Side-chain replacements in a nanobody designed against HypA

HypA is a bacterial protein that helps deliver nickel to hydrogenase. The site considered here combines one face of a helix, the loop after it and the edge of a neighbouring β-sheet.

Target sequence: MHEASLMANLMRQITSLADVQQVSKVTGVHITLGALSHMSPDHLREHFVHAAQGTVAEGARLDIDARTDITEPQALDIRLDSIEVEGTP

Starting nanobody: QLQLVESGGGLVQAGGSLRLSCTASGRTGQMGWFRQGPGKEREFVALISGSGGRTYYADSVKGRFTISRDNAKNTLYLQMNSLKSEDTAVYYCAADDPFRIYFNGYEYWGKGTRVTVSS

Here is the predicted structure of the unmutated complex.
């Protein structure tokens, strides 16, 4: 998967969750990196900062769980786990 | 340790109505109803935003079921009209914390209330 396509998909997931709750601000994003995903935490952070500009997630903290077990079922995946939000109006 | 307690389930004839309630022990964000029929996997029924401003329904219940909430009472409702035998299931209440939204489901779940629709 192209890195730009990965980030676009991730941003769609984040903004979709935020839209359902009608929140104006995402303050944190929690992601799991599979051991075989071929994405480093630093690389993901750099792309996320750029992809989040102009969105409800701009400036959000990015918490990354970088897995090391290559045998787990989702070792190839990069997954959105949850988002943290300011309280809903 | 948010707790969710469902009520209002029972036996009803096809074409009838029931109203389910779910009382939360504290403030919640997004809430939803799920159901699990005999021999089936749990499936989505409806969800409602924390404020109550947005609702979403599974196609199978759209037009017949209405989700609502009363945040002053920490209570979620499901009004079920025009019930069919296919609606027979254990209905579960689910909720998230107001400050975190999980991508793959809900943080807290009730024990369920049984709805049986007879022909």
């Amino acid at each position: 998967m192209h890195e730009a396509s990965l980030m676009a998909n991730l941003m769609r997931q984040i903004t979709s969750l935020a839209d359902v709750q009608q929140v104006s601000k995402v303050t944190g994003v929690h992601i799991t990196l599979g051991a075989l995903s071929h994405m480093s935490p630093d690389h993901l952070r750099e792309h996320f900062v750029h992809a989040a500009q102009g969105t409800v997630a701009e400036g959000a903290r990015l918490d990354i769980d970088a897995r090391t077990d290559i045998t787990e079922p989702q070792a190839l995946d990069i997954r959105l786990d949850s988002i943290e939000v300011e309280g809903t109006p | 340790q948010l707790q969710l307690v469902e009520s209002g389930g029972g036996l009803v004839q096809a074409g009838g109505s029931l109203r389910l309630s779910c009382t939360a022990s504290g403030r919640t964000g997004q809430m939803g109803w799920f159901r699990q029929g005999p021999g089936k996997e749990r499936e989505f029924v409806a969800l409602i935003s924390g404020s109550g401003g947005r609702t979403y329904y599974a196609d199978s219940v759209k037009g017949r079921f209405t989700i609502s909430r009363d945040n002053a009472k920490n209570t979620l409702y499901l009004q079920m009209n025009s019930l069919k035998s296919e609606d027979t299931a254990v209905y579960y209440c689910a909720a998230d914390d107001p400050f975190r939204i999980y991508f793959n489901g809900y943080e807290y779940w009730g024990k369920g209330t049984r709805v049986t629709v007879s022909s």

All structures and outcomes here are computed predictions, untested by experiment. Residues are numbered sequentially along each chain, not by an antibody scheme. Each candidate is compared with the current lead, initially the starting nanobody.

1. What does tyrosine in place of Gln30, in the binder's CDR1 loop, do? Result: It is expected to hurt. Gln30 rests against target Gln21, whereas the candidate has no reliably modelled pose. The ring may be too bulky here.

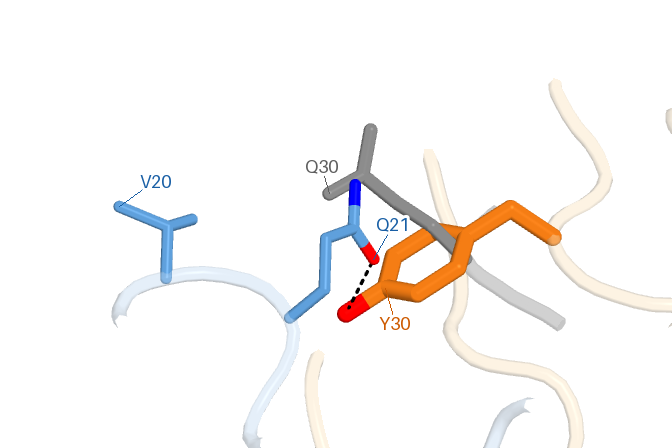
Tyrosine in place of Gln30 near target Val20 and Gln21, with the old side chain gray, the new one orange and target residues blue. Dashes in these pictures mark polar contacts in a single prediction; the text follows the consensus of the predictions, so the two can differ.

2. In CDR3, what follows from phenylalanine in place of Tyr102 together with tyrosine in place of Phe103? Result: The modelled interaction gets stronger, and this becomes the current lead. Either ring at 102 lies against target Ser82. Tyr103 keeps the packing with target Gln13, Leu17 and Leu80 and the backbone hydrogen bond to Asp81, and adds a hydrogen bond to Gln13. Binder Arg100 stops packing against target Glu84. The new bond may contribute, but neither replacement can be credited alone.

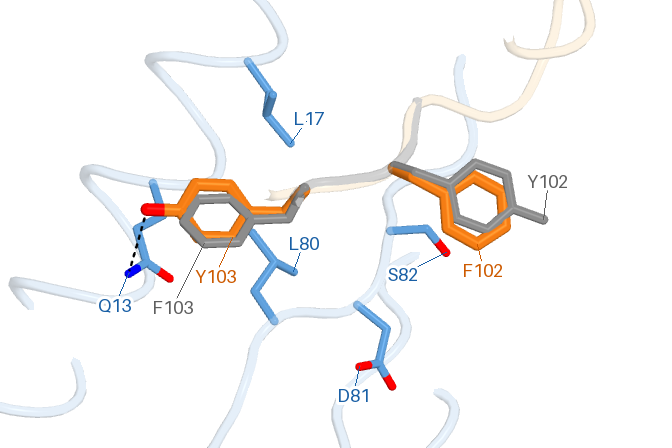
Phenylalanine in place of Tyr102 and tyrosine in place of Phe103, with target Gln13, Leu17, Leu80, Asp81 and Ser82.

3. How does lysine in place of Gln30 fare? Result: It is predicted to strengthen binding and is carried forward. In the current lead, Gln30 both touches and hydrogen-bonds to target Gln21. Lysine keeps only the packing, so the contacts do not explain the gain.

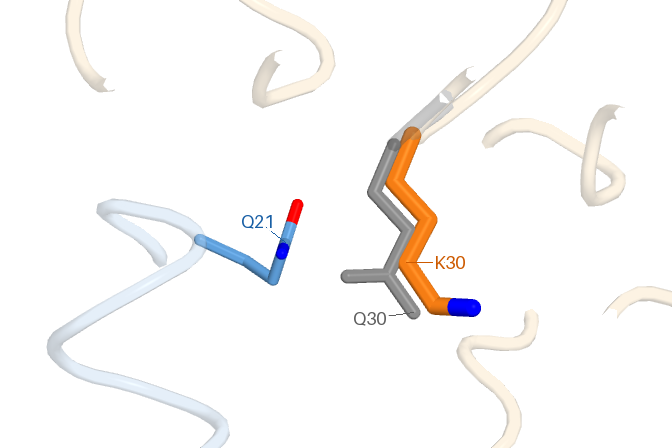
Lysine in place of Gln30, beside target Gln21.

4. What about phenylalanine in place of Arg27 in CDR1, with arginine in place of Ser49 in CDR2? Result: The candidate is far inferior by the score. Arg27 only grazes target Pro89, while Ser49 sits against target Gln21 and hydrogen-bonds to Gln22. No dependable pose emerges after the change. Arginine may overcrowd the small serine's space, though either replacement could be responsible.

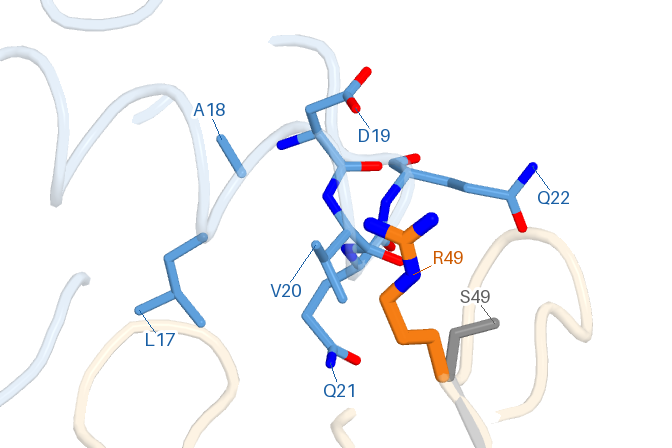
Arginine in place of Ser49, laid onto the earlier pose near target Gln21 and Gln22.

5. Does lysine in place of Arg27 matter? Result: Predicted binding is about the same, and the current lead stays. The glancing contact with target Pro89 disappears, which suggests it contributes little.

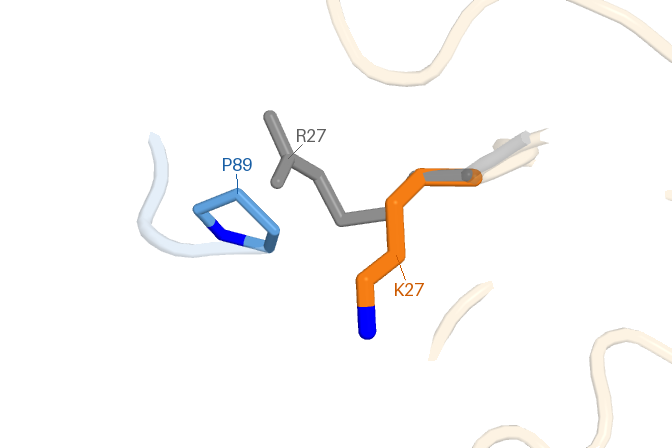
Lysine in place of Arg27, with target Pro89.

6. What happens with leucine in place of Ile101, in CDR3? Result: This is expected to be a stronger binder and becomes the current lead. Leucine preserves the backbone hydrogen bond with target Ile83 and the packing with Leu17, Gln21 and Val85, and now also nestles against Ile83. Binder Lys30 trades its packing against target Gln21 for a backbone hydrogen bond. Branching one carbon farther out may suit this largely hydrophobic patch between helix and strand.

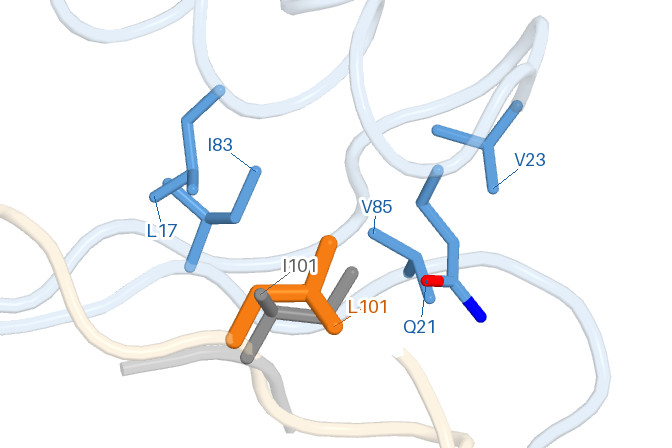
Leucine in place of Ile101, among target Leu17, Gln21, Val23, Ile83 and Val85.

7. How does the binder respond to tyrosine in place of Lys30 plus isoleucine in place of Arg54, in CDR2? Result: The pair is expected to hurt greatly. Lys30 touches target Leu17 and bonds to Gln21. Arg54 lies against target Gln22, forms a salt bridge with Asp19 and hydrogen-bonds to that residue's backbone. The candidate cannot be placed with confidence, so its contacts are unknown and the blame cannot be divided.

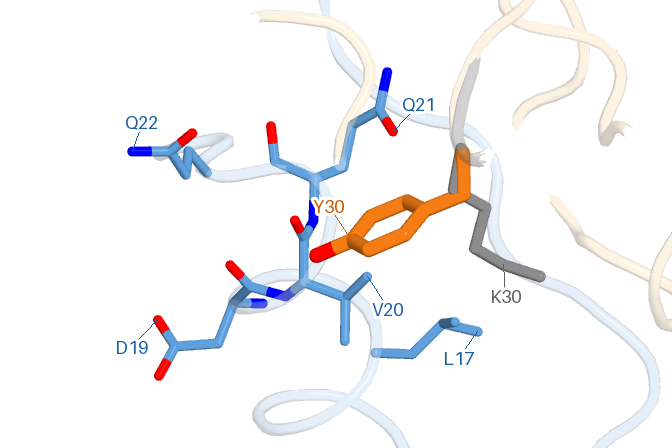
Tyrosine in place of Lys30, laid onto the earlier pose near target Leu17, Val20 and Gln21.

8. What comes of glutamine in place of Arg54 with tryptophan in place of Phe102? Result: The modelled interaction gets weaker. Gln54 still meets target Gln22 but loses both links to Asp19, while Trp102 reaches target Asp81 as well as Ser82. Losing the charge pair is a plausible cause, although the larger ring may also carry a cost.

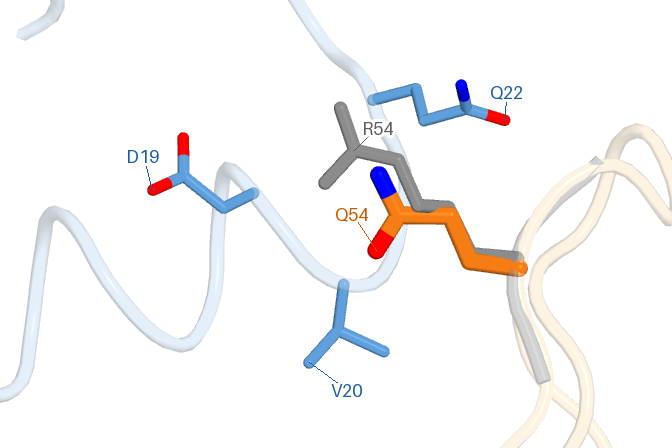
Glutamine in place of Arg54, with target Asp19, Val20 and Gln22.

9. What is the effect of methionine in place of Lys30 and leucine in place of Arg54? Result: This is expected to be a much weaker binder. The original residues engage target Leu17, Asp19, Gln21 and Gln22, whereas the candidate finds no trustworthy pose. Two nonpolar side chains may be a poor match for the polar end of the helix.

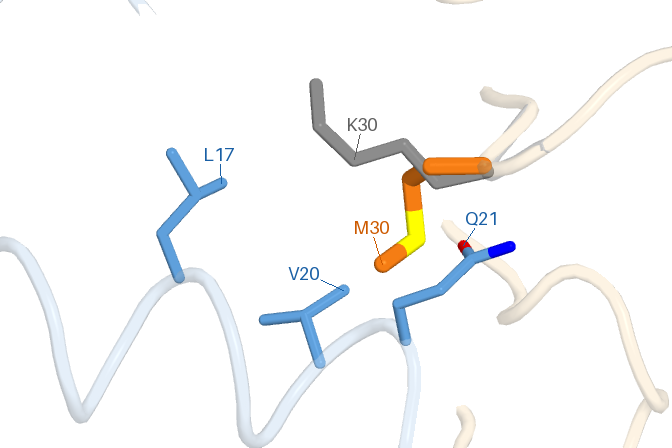
Methionine in place of Lys30, laid onto the earlier pose near target Leu17, Val20 and Gln21.

10. How does proline in place of Phe99, in CDR3, compare? Result: It is inferior by the score. The backbone hydrogen bond with target Val85 survives, and binder Lys30 gains packing against target Gln21. These contacts do not account for the decline; proline may restrict the loop's shape unfavorably.

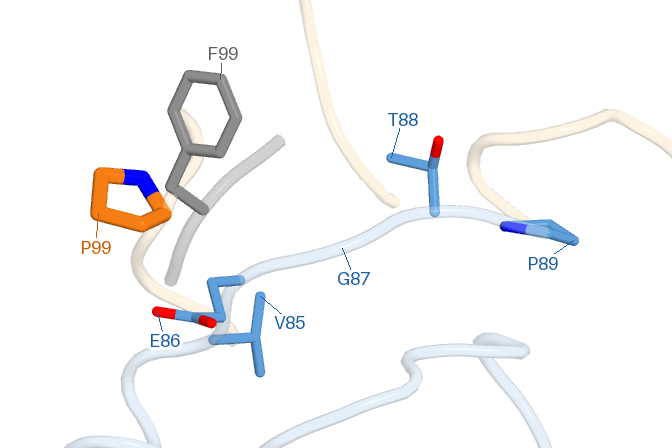
Proline in place of Phe99, beside target Val85 through Pro89.

11. What does tyrosine in place of Arg100, also in CDR3, bring? Result: It is predicted to weaken binding. Like arginine, it lies across target His30 and Ser82 and hydrogen-bonds to Ser82, and it also touches Glu84. A positive charge near that glutamate may be worth more than the extra packing.

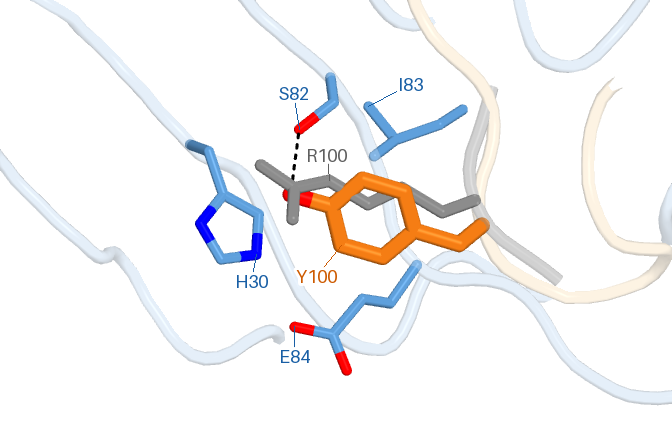
Tyrosine in place of Arg100, with target His30, Ser82, Ile83 and Glu84.

12. Does serine in place of Asp97, earlier in CDR3, make a difference? Result: It is expected to help and joins the current lead. Neither residue makes lasting contact with the target, so the cause is unclear. Removing a negative charge might affect the loop's shape or ease its approach to an acidic strand.

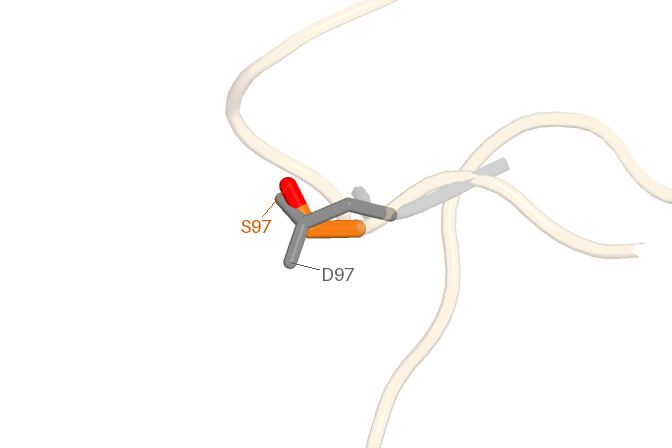
Serine in place of Asp97, with no target residue near enough to draw.

13. How does leucine in place of Tyr103 perform? Result: The modelled interaction gets much weaker. Leucine still meets target Gln13, Leu17 and Leu80 and keeps the backbone bond with Asp81, though binder Lys30 loses its bond to target Gln21. A broad aromatic ring probably covers this patch better than a smaller side chain with the same neighbours.

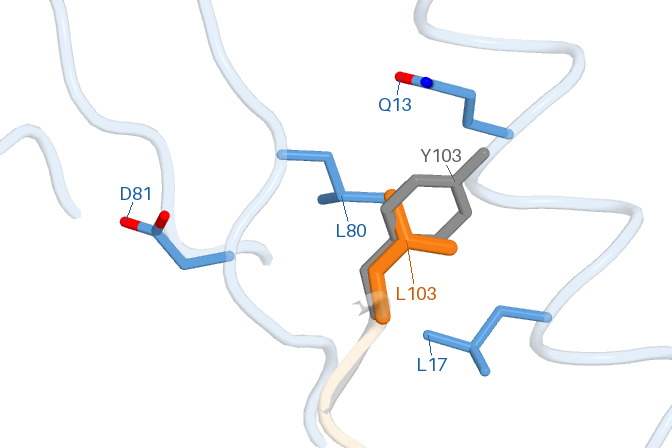
Leucine in place of Tyr103, with target Gln13, Leu17, Leu80 and Asp81.

14. What follows from arginine in place of Lys30 with isoleucine in place of Leu101? Result: Together they are predicted to weaken binding sharply. Arg30 rests against target Gln21 but lacks lysine's backbone bond to it and its contact with Leu17. Ile101 keeps leucine's partners, and binder Tyr103 gains a hydrogen bond to target Gln13. The losses at position 30 may matter, but this pair cannot separate the two effects.

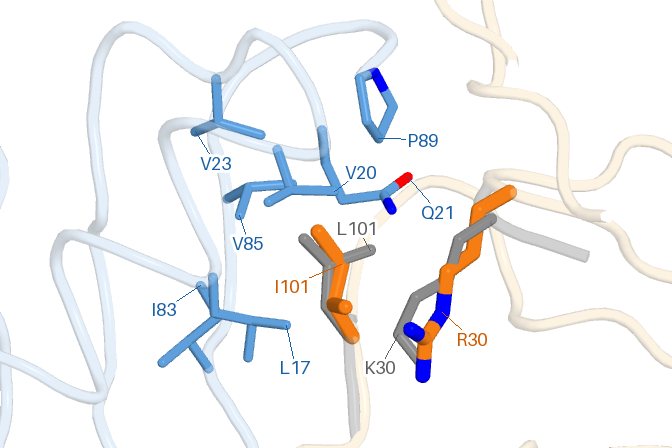
Arginine in place of Lys30 and isoleucine in place of Leu101, with target Leu17, Gln21, Ile83 and Val85.

15. What about aspartate in place of Tyr103? Result: It is far inferior by the score. Asp103 retains target Leu80 and the backbone bond with Asp81 but no longer reaches Gln13 or Leu17. Elsewhere, binder Pro98 gains a backbone bond to target Gln21 as binder Gly50 loses one, and Lys30 picks up target Val20. A short, charged side chain seems ill suited to this leucine-lined surface.

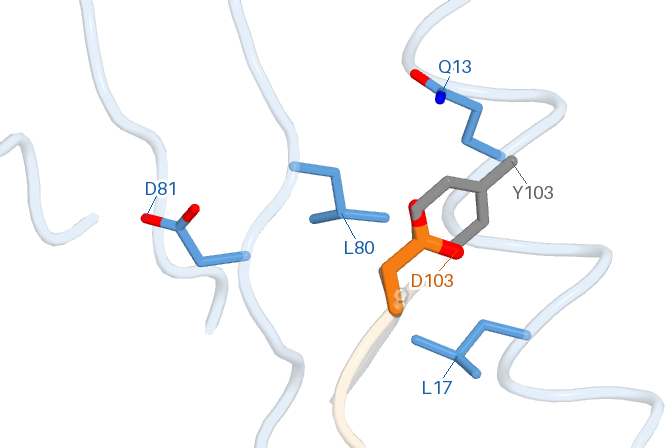
Aspartate in place of Tyr103, with target Gln13, Leu17, Leu80 and Asp81.

16. What does isoleucine in place of Leu101 do alone? Result: It is expected to hurt. Contacts with target Leu17, Gln21, Ile83 and Val85 persist, and binder Ser49 and Phe99 gain contacts with target Gln21 and Gly87, respectively. However, Lys30 loses its backbone bond to target Gln21. This mirrors candidate 6, and the larger drop in candidate 14 suggests that Arg30 has a cost of its own.

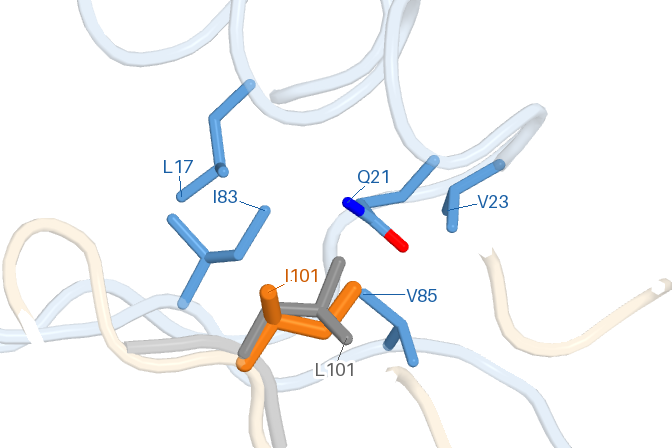
Isoleucine in place of Leu101, among target Leu17, Gln21, Val23, Ile83 and Val85.

17. How does aspartate in place of Phe99 fare? Result: The modelled interaction is essentially unchanged, and Phe99 stays. The backbone bond with target Val85 remains. Taken with the proline candidate, this suggests that backbone geometry matters more here than side-chain chemistry.

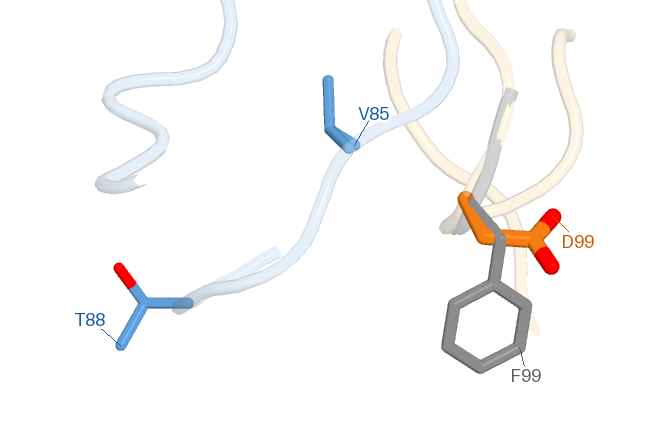
Aspartate in place of Phe99, with target Val85 and Thr88.

18. What happens with glutamate in place of Phe102? Result: This is expected to be a weaker binder. The ring's packing against target Ser82 gives way to faint contacts with Leu17, Asp81 and Ser82. Lost surface contact and repulsion from target Asp81 are both plausible causes.

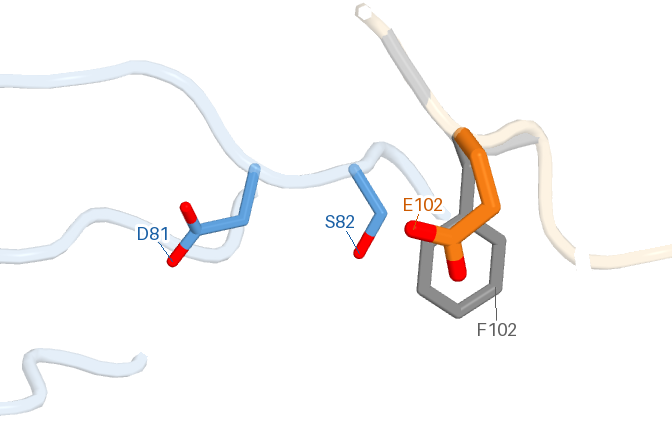
Glutamate in place of Phe102, with target Asp81 and Ser82.

The best design overall is candidate 12, which carries Lys30, Ser97, Leu101, Phe102 and Tyr103. It is far superior to the start by the score, and its interface is confidently predicted.

Final sequence: QLQLVESGGGLVQAGGSLRLSCTASGRTGKMGWFRQGPGKEREFVALISGSGGRTYYADSVKGRFTISRDNAKNTLYLQMNSLKSEDTAVYYCAADSPFRLFYNGYEYWGKGTRVTVSS

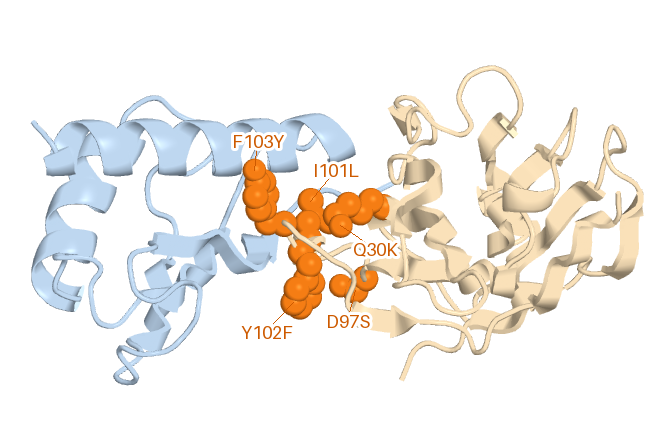
The final complex, with the target pale blue, the binder pale orange and side chains that differ from the start as orange spheres.

The predictions favor a binder whose CDR3 runs along HypA's sheet edge, with backbone hydrogen bonds from positions 99, 101 and 103 to target Val85, Ile83 and Asp81. They prefer leucine over isoleucine at 101, and an aromatic ring at 103 covering target Gln13, Leu17 and Leu80. Beside target Ser82, they favor arginine at 100 and an aromatic residue at 102, with Phe102 and Tyr103 the best pairing tried. Serine is preferred to aspartate at 97.

At the helix end, the predictions favor binder Lys30 against target Leu17 and Gln21. CDR2 adds support, with Gly50 meeting target Gln21, Ser51 and Arg54 meeting target Gln22, and Tyr56 meeting target Val20. Keeping Ser49 and Arg54 looks prudent, although both are replaced only in pairs and Arg54's salt bridge is absent from the final model. The choices to avoid are tyrosine at 30 or 100, probably arginine at 30, proline at 99, glutamate at 102 and especially leucine or aspartate at 103.